# Seating a minibinder on the edge of a lactamase sheet

The starting design is a 64-residue minibinder that lies against an edge strand of a bacterial lactamase.

Target sequence: MEIYWHGQACFEIRTASIDAKKKTRIVIDPYGKQTGLKLPSLRADLLLITHDHEDHNNEKVVKDSPFVIKEAGEYEVKEVFVKGVSASHGTYEKKDLGKTLIYIIETEGISLCHLGDLGQEELSSQQLETIGDVDILMIPVGGKYTIDAEGAQKIANQIEPKIIIPMHYKIANLKFELDKVDEFLKTMGQENIKEEEVLKIKANALPSETKIIVLKP

Starting binder: MEEYRISDREEFFYQLRRYGFSDETAENIWKAIENAGIDEFYVRLRRRDDDPDEPDFFRLVLVE

The two are predicted to dock like this:
Amino acid sequence: MEIYWHGQACFEIRTASIDAKKKTRIVIDPYGKQTGLKLPSLRADLLLITHDHEDHNNEKVVKDSPFVIKEAGEYEVKEVFVKGVSASHGTYEKKDLGKTLIYIIETEGISLCHLGDLGQEELSSQQLETIGDVDILMIPVGGKYTIDAEGAQKIANQIEPKIIIPMHYKIANLKFELDKVDEFLKTMGQENIKEEEVLKIKANALPSETKIIVLKP
Amino acid sequence: MEEYRISDREEFFYQLRRYGFSDETAENIWKAIENAGIDEFYVRLRRRDDDPDEPDFFRLVLVE
């Protein structure tokens, strides 16, 4: 599969089937112009929305009439299995930010977990059981509206993924105030990581020890 | 766990209501089905009362 990050929590996942009819494009949390960021042209078979905030819910920019998932539950679409699990978005400046969905995506023998705008520094035993084993974790690290670097470390230690992809942090042109990814990398003791344009991965090539991959938006 | 073959909105809403899901949830899923051009699908439903170790949930299985 190929995994692209477009900024904020927006991911694009392309399955690597040799059969063109079995290829699936998954888009997660496309954002609006309010972010100050520009999305590329996106097409999807599946569109996942973690919650109804302006930086996660811009469905209209995604072409090809995707099947949109924005409710908790289980979904099986084109050999892609999806679970949506409710979690707390937390508080910011004494305001309840509401709920977010955690998405678990199983395809090509790989389990991906997208935590949305997680505001919990600890997952419950029930959340952990539903999440299960995770190969690739997409985790917010930007603080303010989500968990920060230290909270992300705690969550990653609970989940024990093979790959960690930080998201929802400060990048060029972003109009929101967020921590830089450098805070997370320092907390994890892994400075000087080179950014990558895309993650190309197969189930048999997953690392034996946890690896952090920083994607270019 | 019960499995239902769905091709009609009233049946979908009826089954989800029986399992305690809101009309808002059912409407959101149904709109997604229609917008994707899906004519028929399966839904699996389970109540917490039927399996006290599991939460209420649904699984949507889209037929190509």
């Amino acid at each position: 599969m190929e995994i692209y990050w477009h900024g904020q929590a927006c991911f694009e996942i392309r399955t690597a089937s040799i059969d063109a009819k079995k290829k699936t494009r998954i888009v997660i949390d496309p954002y609006g112009k309010q972010t100050g960021l520009k999305l590329p042209s996106l097409r999807a078979d599946l569109l996942l929305i973690t919650h109804d905030h302006e930086d996660h819910n811009n469905e209209k920019v995604v072409k090809d009439s995707p099947f949109v998932i924005k409710e908790a539950g289980e979904y099986e679409v084109k050999e892609v299995f999806v679970k949506g699990v409710s979690a707390s978005h937390g508080t910011y400046e004494k305001k309840d930010l509401g709920k977010t969905l955690i998405y678990i995506i199983e395809t090509e023998g790989i389990s991906l977990c997208h935590l949305g705008d997680l505001g919990q520094e600890e997952l419950s035993s029930q959340q952990l059981e539903t999440i299960g084993d995770v190969d690739i974790l997409m985790i917010p690290v930007g603080g303010k509206y989500t968990i920060d670097a230290e909270g992300a470390q705690k969550i990653a230690n609970q989940i024990e993924p093979k790959i960690i992809i930080p998201m929802h942090y400060k990048i060029a042109n972003l109009k929101f105030e967020l921590d830089k990814v450098d805070e997370f990398l320092k907390t994890m003791g892994q400075e000087n990581i080179k950014e990558e344009e895309v993650l190309k991965i197969k189930a048999n090539a997953l690392p034996s020890e946890t690896k952090i991959i920083v994607l270019k938006p | 766990m019960e499995e239902y073959r769905i091709s009609d909105r009233e049946e979908f809403f009826y089954q989800l209501r029986r399992y305690g899901f809101s009309d808002e949830t059912a409407e959101n899923i149904w709109k997604a089905i229609e917008n994707a051009g899906i004519d028929e699908f399966y839904v699996r439903l389970r109540r917490r009362d039927d399996d006290p170790d599991e939460p209420d949930f649904f699984r949507l299985v889209l037929v190509e």

The binder's third strand, from Phe57 to Leu62, pairs with the target through backbone hydrogen bonds to Glu74 and Glu76. Its second helix lies alongside, touching the target's Phe67 and Glu71. Every structure and binding verdict here comes from computation rather than experiment.

Each candidate alters the binder in the working design, the best version so far. Changes carry forward only where stated.

## Isoleucine 33 to lysine, phenylalanine 58 to tyrosine

Is the binder weaker or stronger with these changes?

Result: Weaker, as predicted by the model.

In the helix, Ile33 grazes the target's Phe67, while Phe58 on the pairing strand rests against the target's Ala72, Gly73 and Tyr75. Both replacements add polarity, but the candidate has no reliable pose to explain the loss.

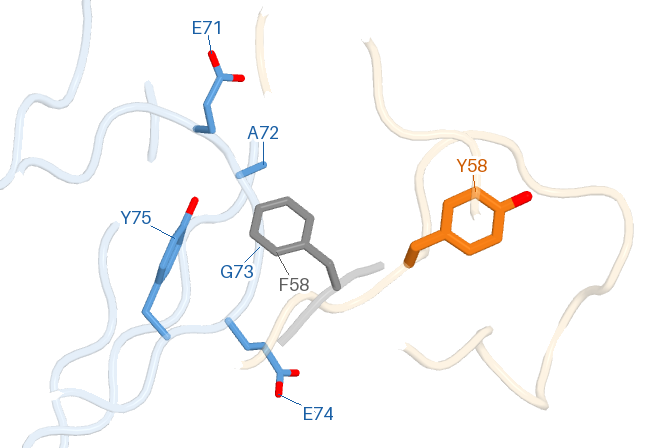
Phenylalanine 58 to tyrosine, overlaid on the working pose near target Glu71 to Tyr75, with the old side chain gray, the new one orange and the target blue. Throughout, dashed lines are the polar contacts of just the one model drawn; only those that persist from model to model count as bonds in the text.

## Asparagine 28 to arginine, leucine 60 to tryptophan

Does this pair strengthen binding?

Result: No, predicted binding gets far weaker.

The helix's Asn28 hydrogen-bonds to the target's Glu71, and the strand's Leu60 sits against target Phe67 and Tyr75. Tryptophan may be too bulky there, though no dependable pose emerges to check.

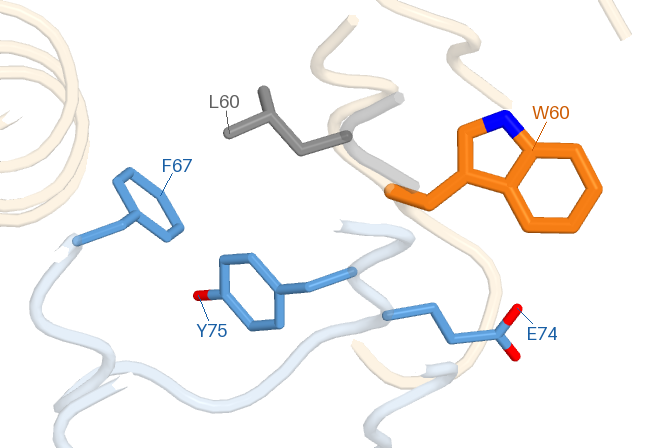
Leucine 60 to tryptophan, overlaid on the working pose beside target Phe67 and Tyr75.

## Phenylalanine 58 to arginine, leucine 60 to methionine

Is this candidate likely to gain or lose affinity?

Result: It is predicted to lose affinity.

Both original strand residues touch the target's Tyr75. Their flexible replacements, one charged, may fit less snugly, but the pose is too uncertain to tell.

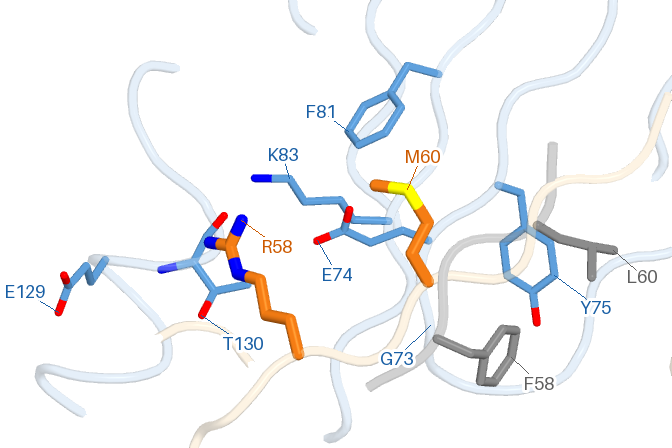
Phenylalanine 58 to arginine and leucine 60 to methionine, overlaid on the working pose near target Gly73 to Tyr75.

## Alanine 36 to arginine, leucine 62 to methionine

How do these changes affect binding?

Result: The predicted impact is strongly negative.

Ala36 in the helix and Leu62 on the strand both contact the target's Phe67. Arginine could crowd that ring, although the model cannot place this candidate with confidence.

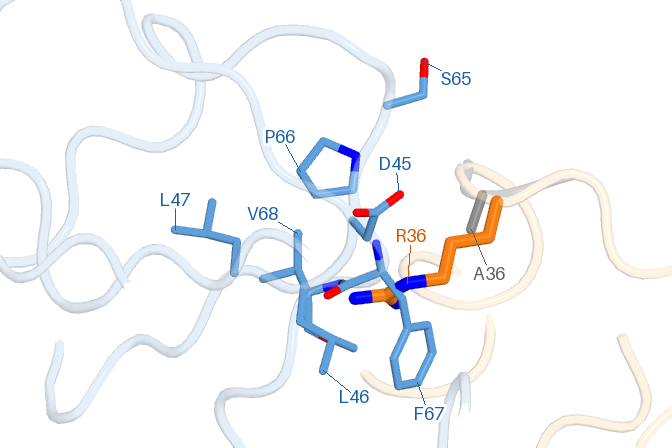
Alanine 36 to arginine, overlaid on the working pose near target Ser65 to Val68.

## Tyrosine 42 to leucine, leucine 60 to isoleucine

What is the consequence for binding?

Result: Enhanced binding is predicted, and both changes join the working design.

Ile60 gives up leucine's contact with the target's Phe67 but keeps Tyr75 and the backbone bonds to Glu74 and Glu76. Isoleucine branches close to the backbone, which suits strands and may steady this one. Position 42, on the second strand, has no lasting target contact before or after, though it could contribute through the fold.

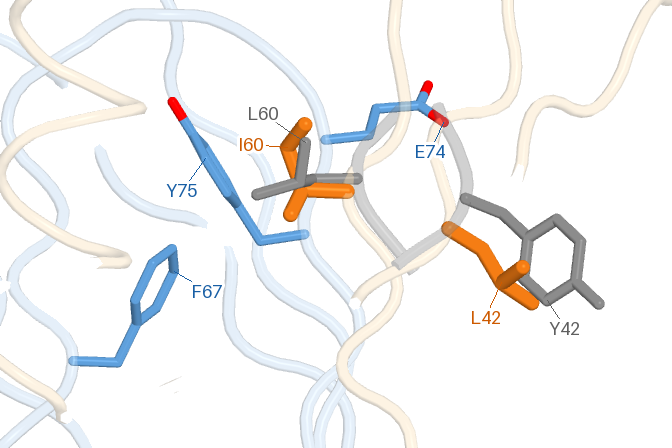
Leucine 60 to isoleucine and tyrosine 42 to leucine, with target Phe67, Glu74 and Tyr75.

## Threonine 25 to valine, aspartate 56 to proline

Which word fits this candidate's binding, stronger or weaker?

Result: Stronger in the prediction, so both changes stay.

In the helix, Val25 still touches the target's Glu71 but loses threonine's hydrogen bond to it. Neither residue at loop position 56 holds a target contact. The contacts do not explain the gain; proline may stiffen the approach to the pairing strand.

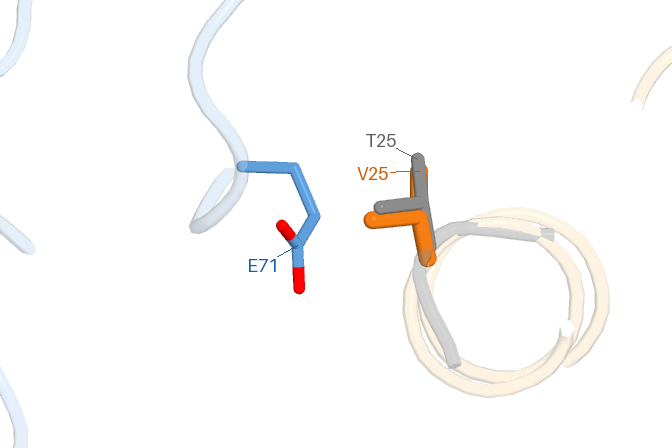
Threonine 25 to valine beside target Glu71.

## Alanine 32 to glycine, valine 61 to isoleucine

Is the binder weaker or stronger with this pair?

Result: Stronger, by computation, and the working design adopts both.

Ala32 touches the target's Phe67, whereas Gly32 forms a backbone hydrogen bond with target Val68. Removing the methyl group may let the helix settle closer: binder Asn28 now reaches Lys70, Ile29 reaches Glu71, and Asn35 bonds to the Pro66 backbone. On the strand, Ile61 keeps valine's contact with target Glu76, while Arg59 loses target Phe81.

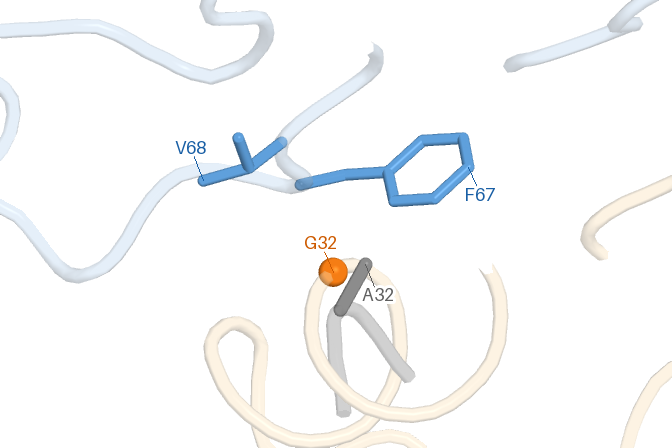
Alanine 32 to glycine beside target Phe67 and Val68.

## Phenylalanine 58 to asparagine, leucine 62 to histidine

Do these changes strengthen binding?

Result: No, modelled binding becomes much weaker.

Asn58 keeps the backbone bond to the target's Glu74 but loses the ring's packing. His62 only brushes target Glu76, giving up leucine's backbone bond there and its contacts with Phe67 and Val77. The strand seems to loosen at both ends.

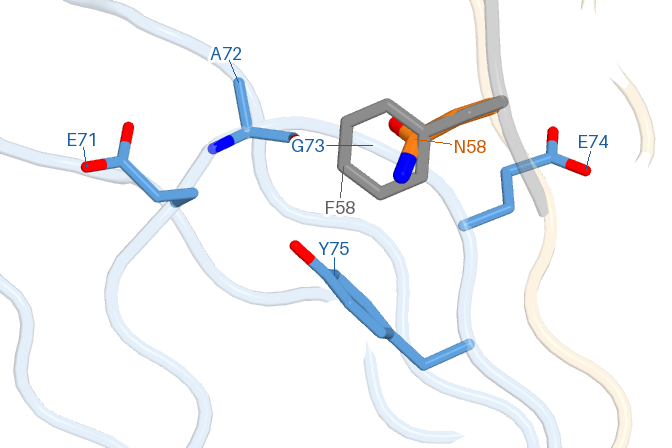
Phenylalanine 58 to asparagine beside target Glu71 to Tyr75.

## Asparagine 35 to lysine, leucine 62 to alanine

Should this candidate gain or lose affinity?

Result: It is expected to lose affinity.

In the helix, Lys35 trades asparagine's contacts with target Pro66 and Val68 for a salt bridge to the target's Glu59. Ala62 keeps leucine's partners but offers them less hydrophobic surface. Either change could be responsible.

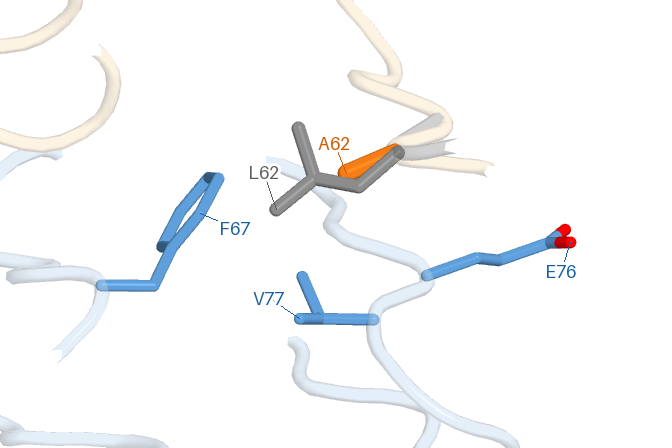
Leucine 62 to alanine beside target Phe67, Glu76 and Val77.

## Isoleucine 6 to valine, phenylalanine 58 to glutamine

What impact does this pair have on binding?

Result: A strongly negative one is predicted.

Position 6, on the first strand, makes no regular target contact either way. Gln58 gains a hydrogen bond to the target's Ala72 backbone but loses the ring's packing, including against Tyr75. A polar bond appears to be a poor substitute.

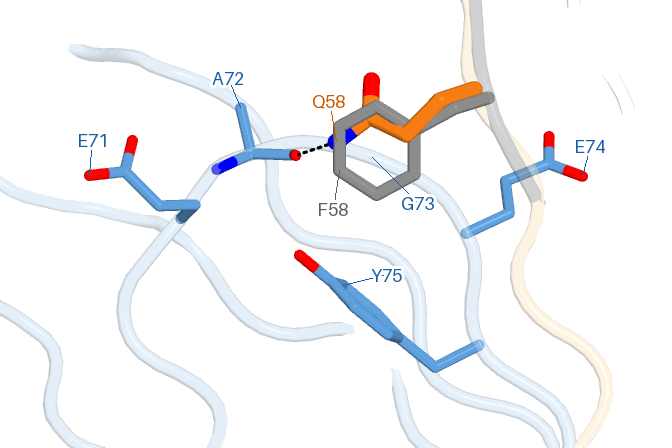
Phenylalanine 58 to glutamine beside target Glu71 to Tyr75.

## Phenylalanine 58 to valine, arginine 59 to methionine

What follows for binding?

Result: Reduced binding, the model suggests.

Val58 retains only the backbone bond to the target's Glu74. Met59 touches target Glu74 and Phe81 but cannot make arginine's salt bridges to Glu74 and Glu76. Both packing and charge pairing are lost, and either may matter.

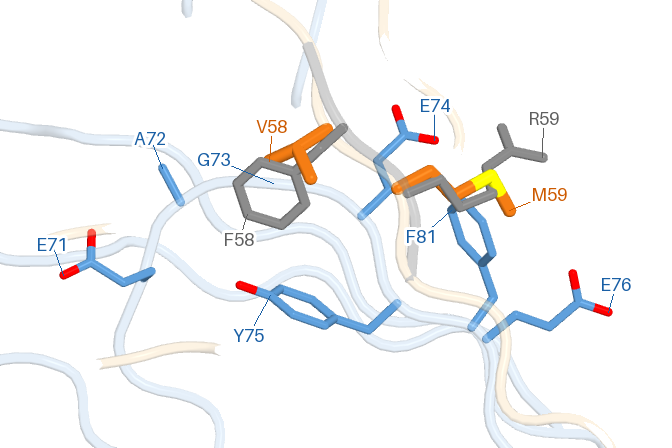
Phenylalanine 58 to valine and arginine 59 to methionine, with target Glu74, Tyr75, Glu76 and Phe81.

## Glutamate 24 to glutamine, isoleucine 29 to glutamate

Is stronger or weaker the better word here?

Result: Weaker, by a large predicted margin.

In the helix, Gln24 loses a glancing contact with the target's Glu71. Glu29 adds a hydrogen bond to target Tyr75, but puts a negative charge against Glu71 where isoleucine was neutral. Repulsion may shift the helix, since Gly32 and Asn35 both lose target Val68.

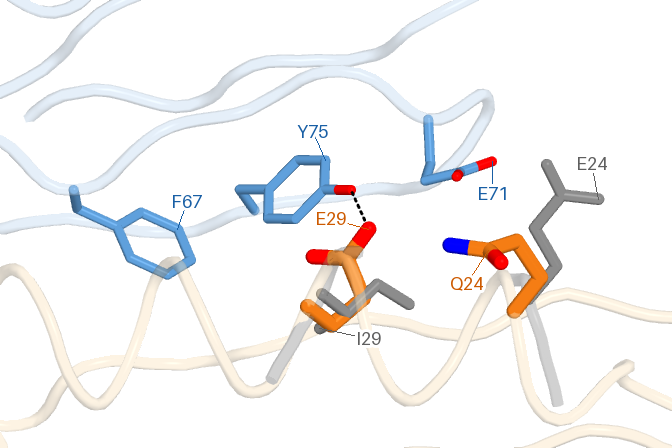
Isoleucine 29 to glutamate and glutamate 24 to glutamine, with target Phe67, Glu71 and Tyr75.

## Alanine 36 to proline, phenylalanine 58 to tryptophan

Do these changes leave the binder weaker or stronger?

Result: Far weaker, in the computed comparison.

Both keep their old partners, with Pro36 also reaching the target's Pro66 and Trp58 reaching Glu71. The added contacts do not account for the loss. Proline may distort the helix, where Asn35 loses target Val68, or the larger ring may fit poorly.

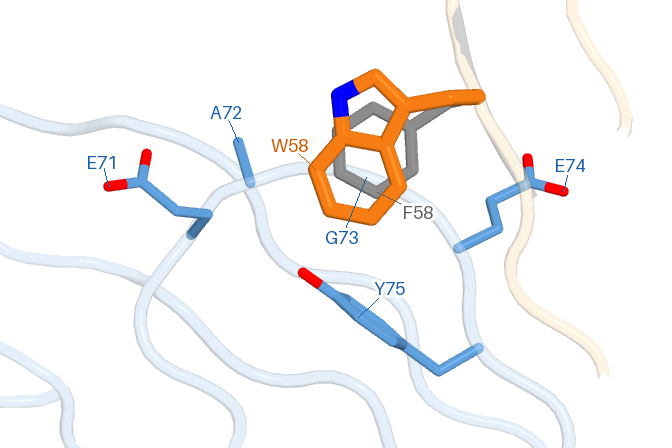
Phenylalanine 58 to tryptophan beside target Glu71 to Tyr75.

## Glycine 32 to alanine, phenylalanine 58 to leucine

Does this combination strengthen binding?

Result: No, binding is predicted to weaken.

Ala32 touches the target's Phe67 and Val68, but the backbone bond to Val68 disappears, as do Asn35's contacts with target Pro66 and Val68. The methyl group may prop the helix away. Leu58, although hydrophobic, does not reproduce the ring's packing.

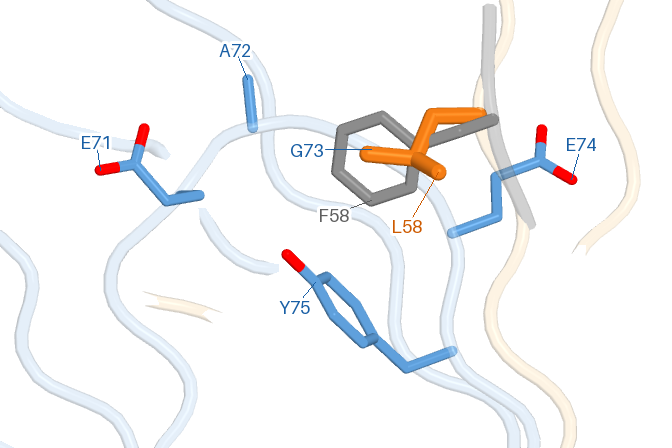
Phenylalanine 58 to leucine beside target Glu71 to Tyr75.

## Asparagine 35 to serine, isoleucine 60 to leucine

Is affinity likely to rise or fall?

Result: It is predicted to fall.

The shorter Ser35 loses the hydrogen bond to the target's Pro66 and only skims that region. Leu60 regains target Phe67, yet Gly32 loses its bond to Val68. Either change might unseat the helix.

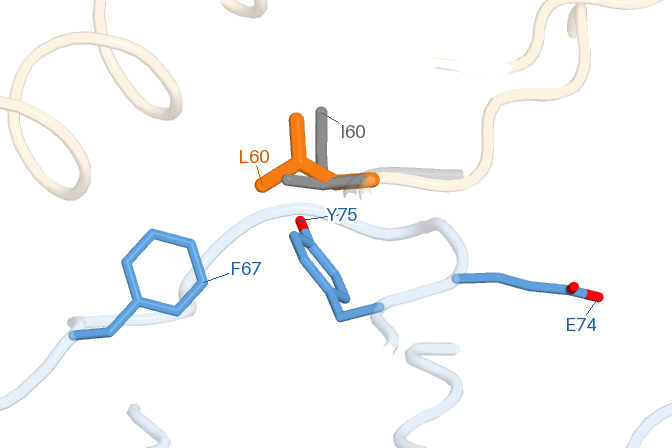
Isoleucine 60 to leucine beside target Phe67, Glu74 and Tyr75.

## Isoleucine 33 to lysine, phenylalanine 57 to glutamine

How would you describe the effect on binding?

Result: Negative, the prediction indicates.

Lys33 still touches the target's Phe67 but brings charge to a hydrophobic contact. On the strand, Gln57 loses phenylalanine's contact with target Glu74. Both plausibly weaken the packing.

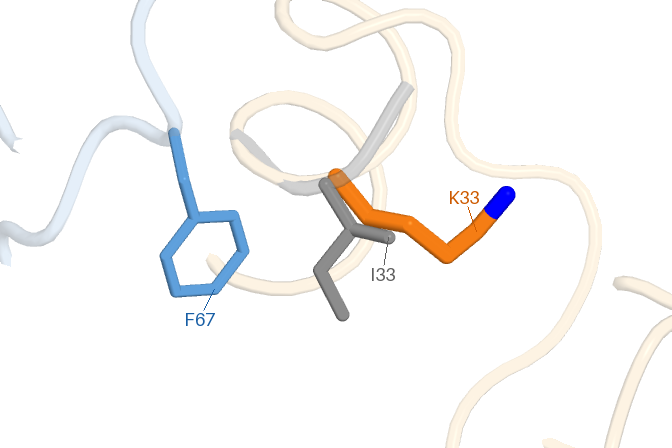
Isoleucine 33 to lysine beside target Phe67.

## Glycine 32 to isoleucine, isoleucine 61 to lysine

What does this pair mean for binding?

Result: Greatly reduced binding is predicted.

Ile32 touches the target's Phe67 at the cost of the Val68 backbone bond. The helix also loses its contact with target Lys70 and its bond to Pro66, as though wedged outward. Lys61 keeps touching target Glu76 but forms no salt bridge.

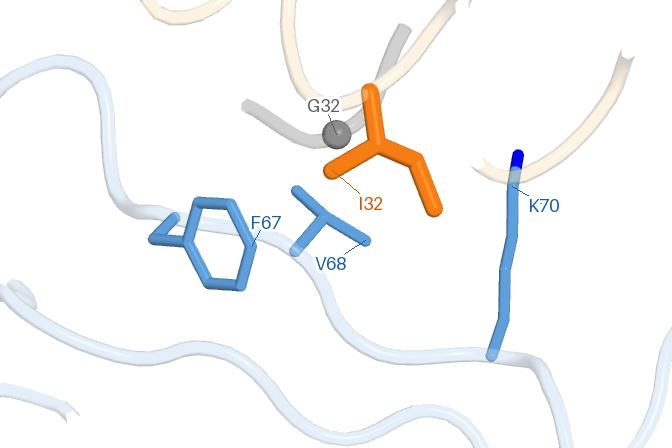
Glycine 32 to isoleucine beside target Phe67, Val68 and Lys70.

## The best design and what the target wants

The best design carries six changes: threonine 25 to valine, alanine 32 to glycine, tyrosine 42 to leucine, aspartate 56 to proline, leucine 60 to isoleucine and valine 61 to isoleucine. It is predicted to bind far better than the start, with a confidently modelled interface.

Final binder: MEEYRISDREEFFYQLRRYGFSDEVAENIWKGIENAGIDEFLVRLRRRDDDPDEPPFFRIILVE

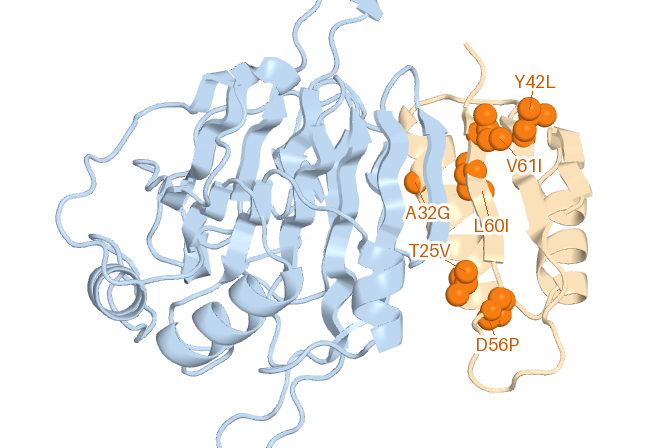
The final complex, with the target pale blue, the binder pale orange and the changed side chains as orange spheres.

Because changes come in pairs, preferences at individual positions remain inferences. The predictions favor a binder strand that pairs with the target's Glu74 and Glu76. Along it, they favor phenylalanine at 57 and 58, arginine at 59 to meet both glutamates, isoleucine at 60 and 61, and leucine at 62 against target Phe67 and Val77. Every candidate that replaces Phe58 fares worse, even with another aromatic residue.

They also favor a closely seated helix. That means glycine at 32 beside target Val68, and asparagines at 28 and 35 to bond with target Glu71 and the Pro66 backbone. Valine at 25 and isoleucine at 29 lie against Glu71, with isoleucine at 33 and alanine at 36 against Phe67.

On these predictions, avoid a side chain at binder position 32, negative charge at 29, lysine at 33, proline or arginine at 36, and polar replacements for the strand's hydrophobic residues.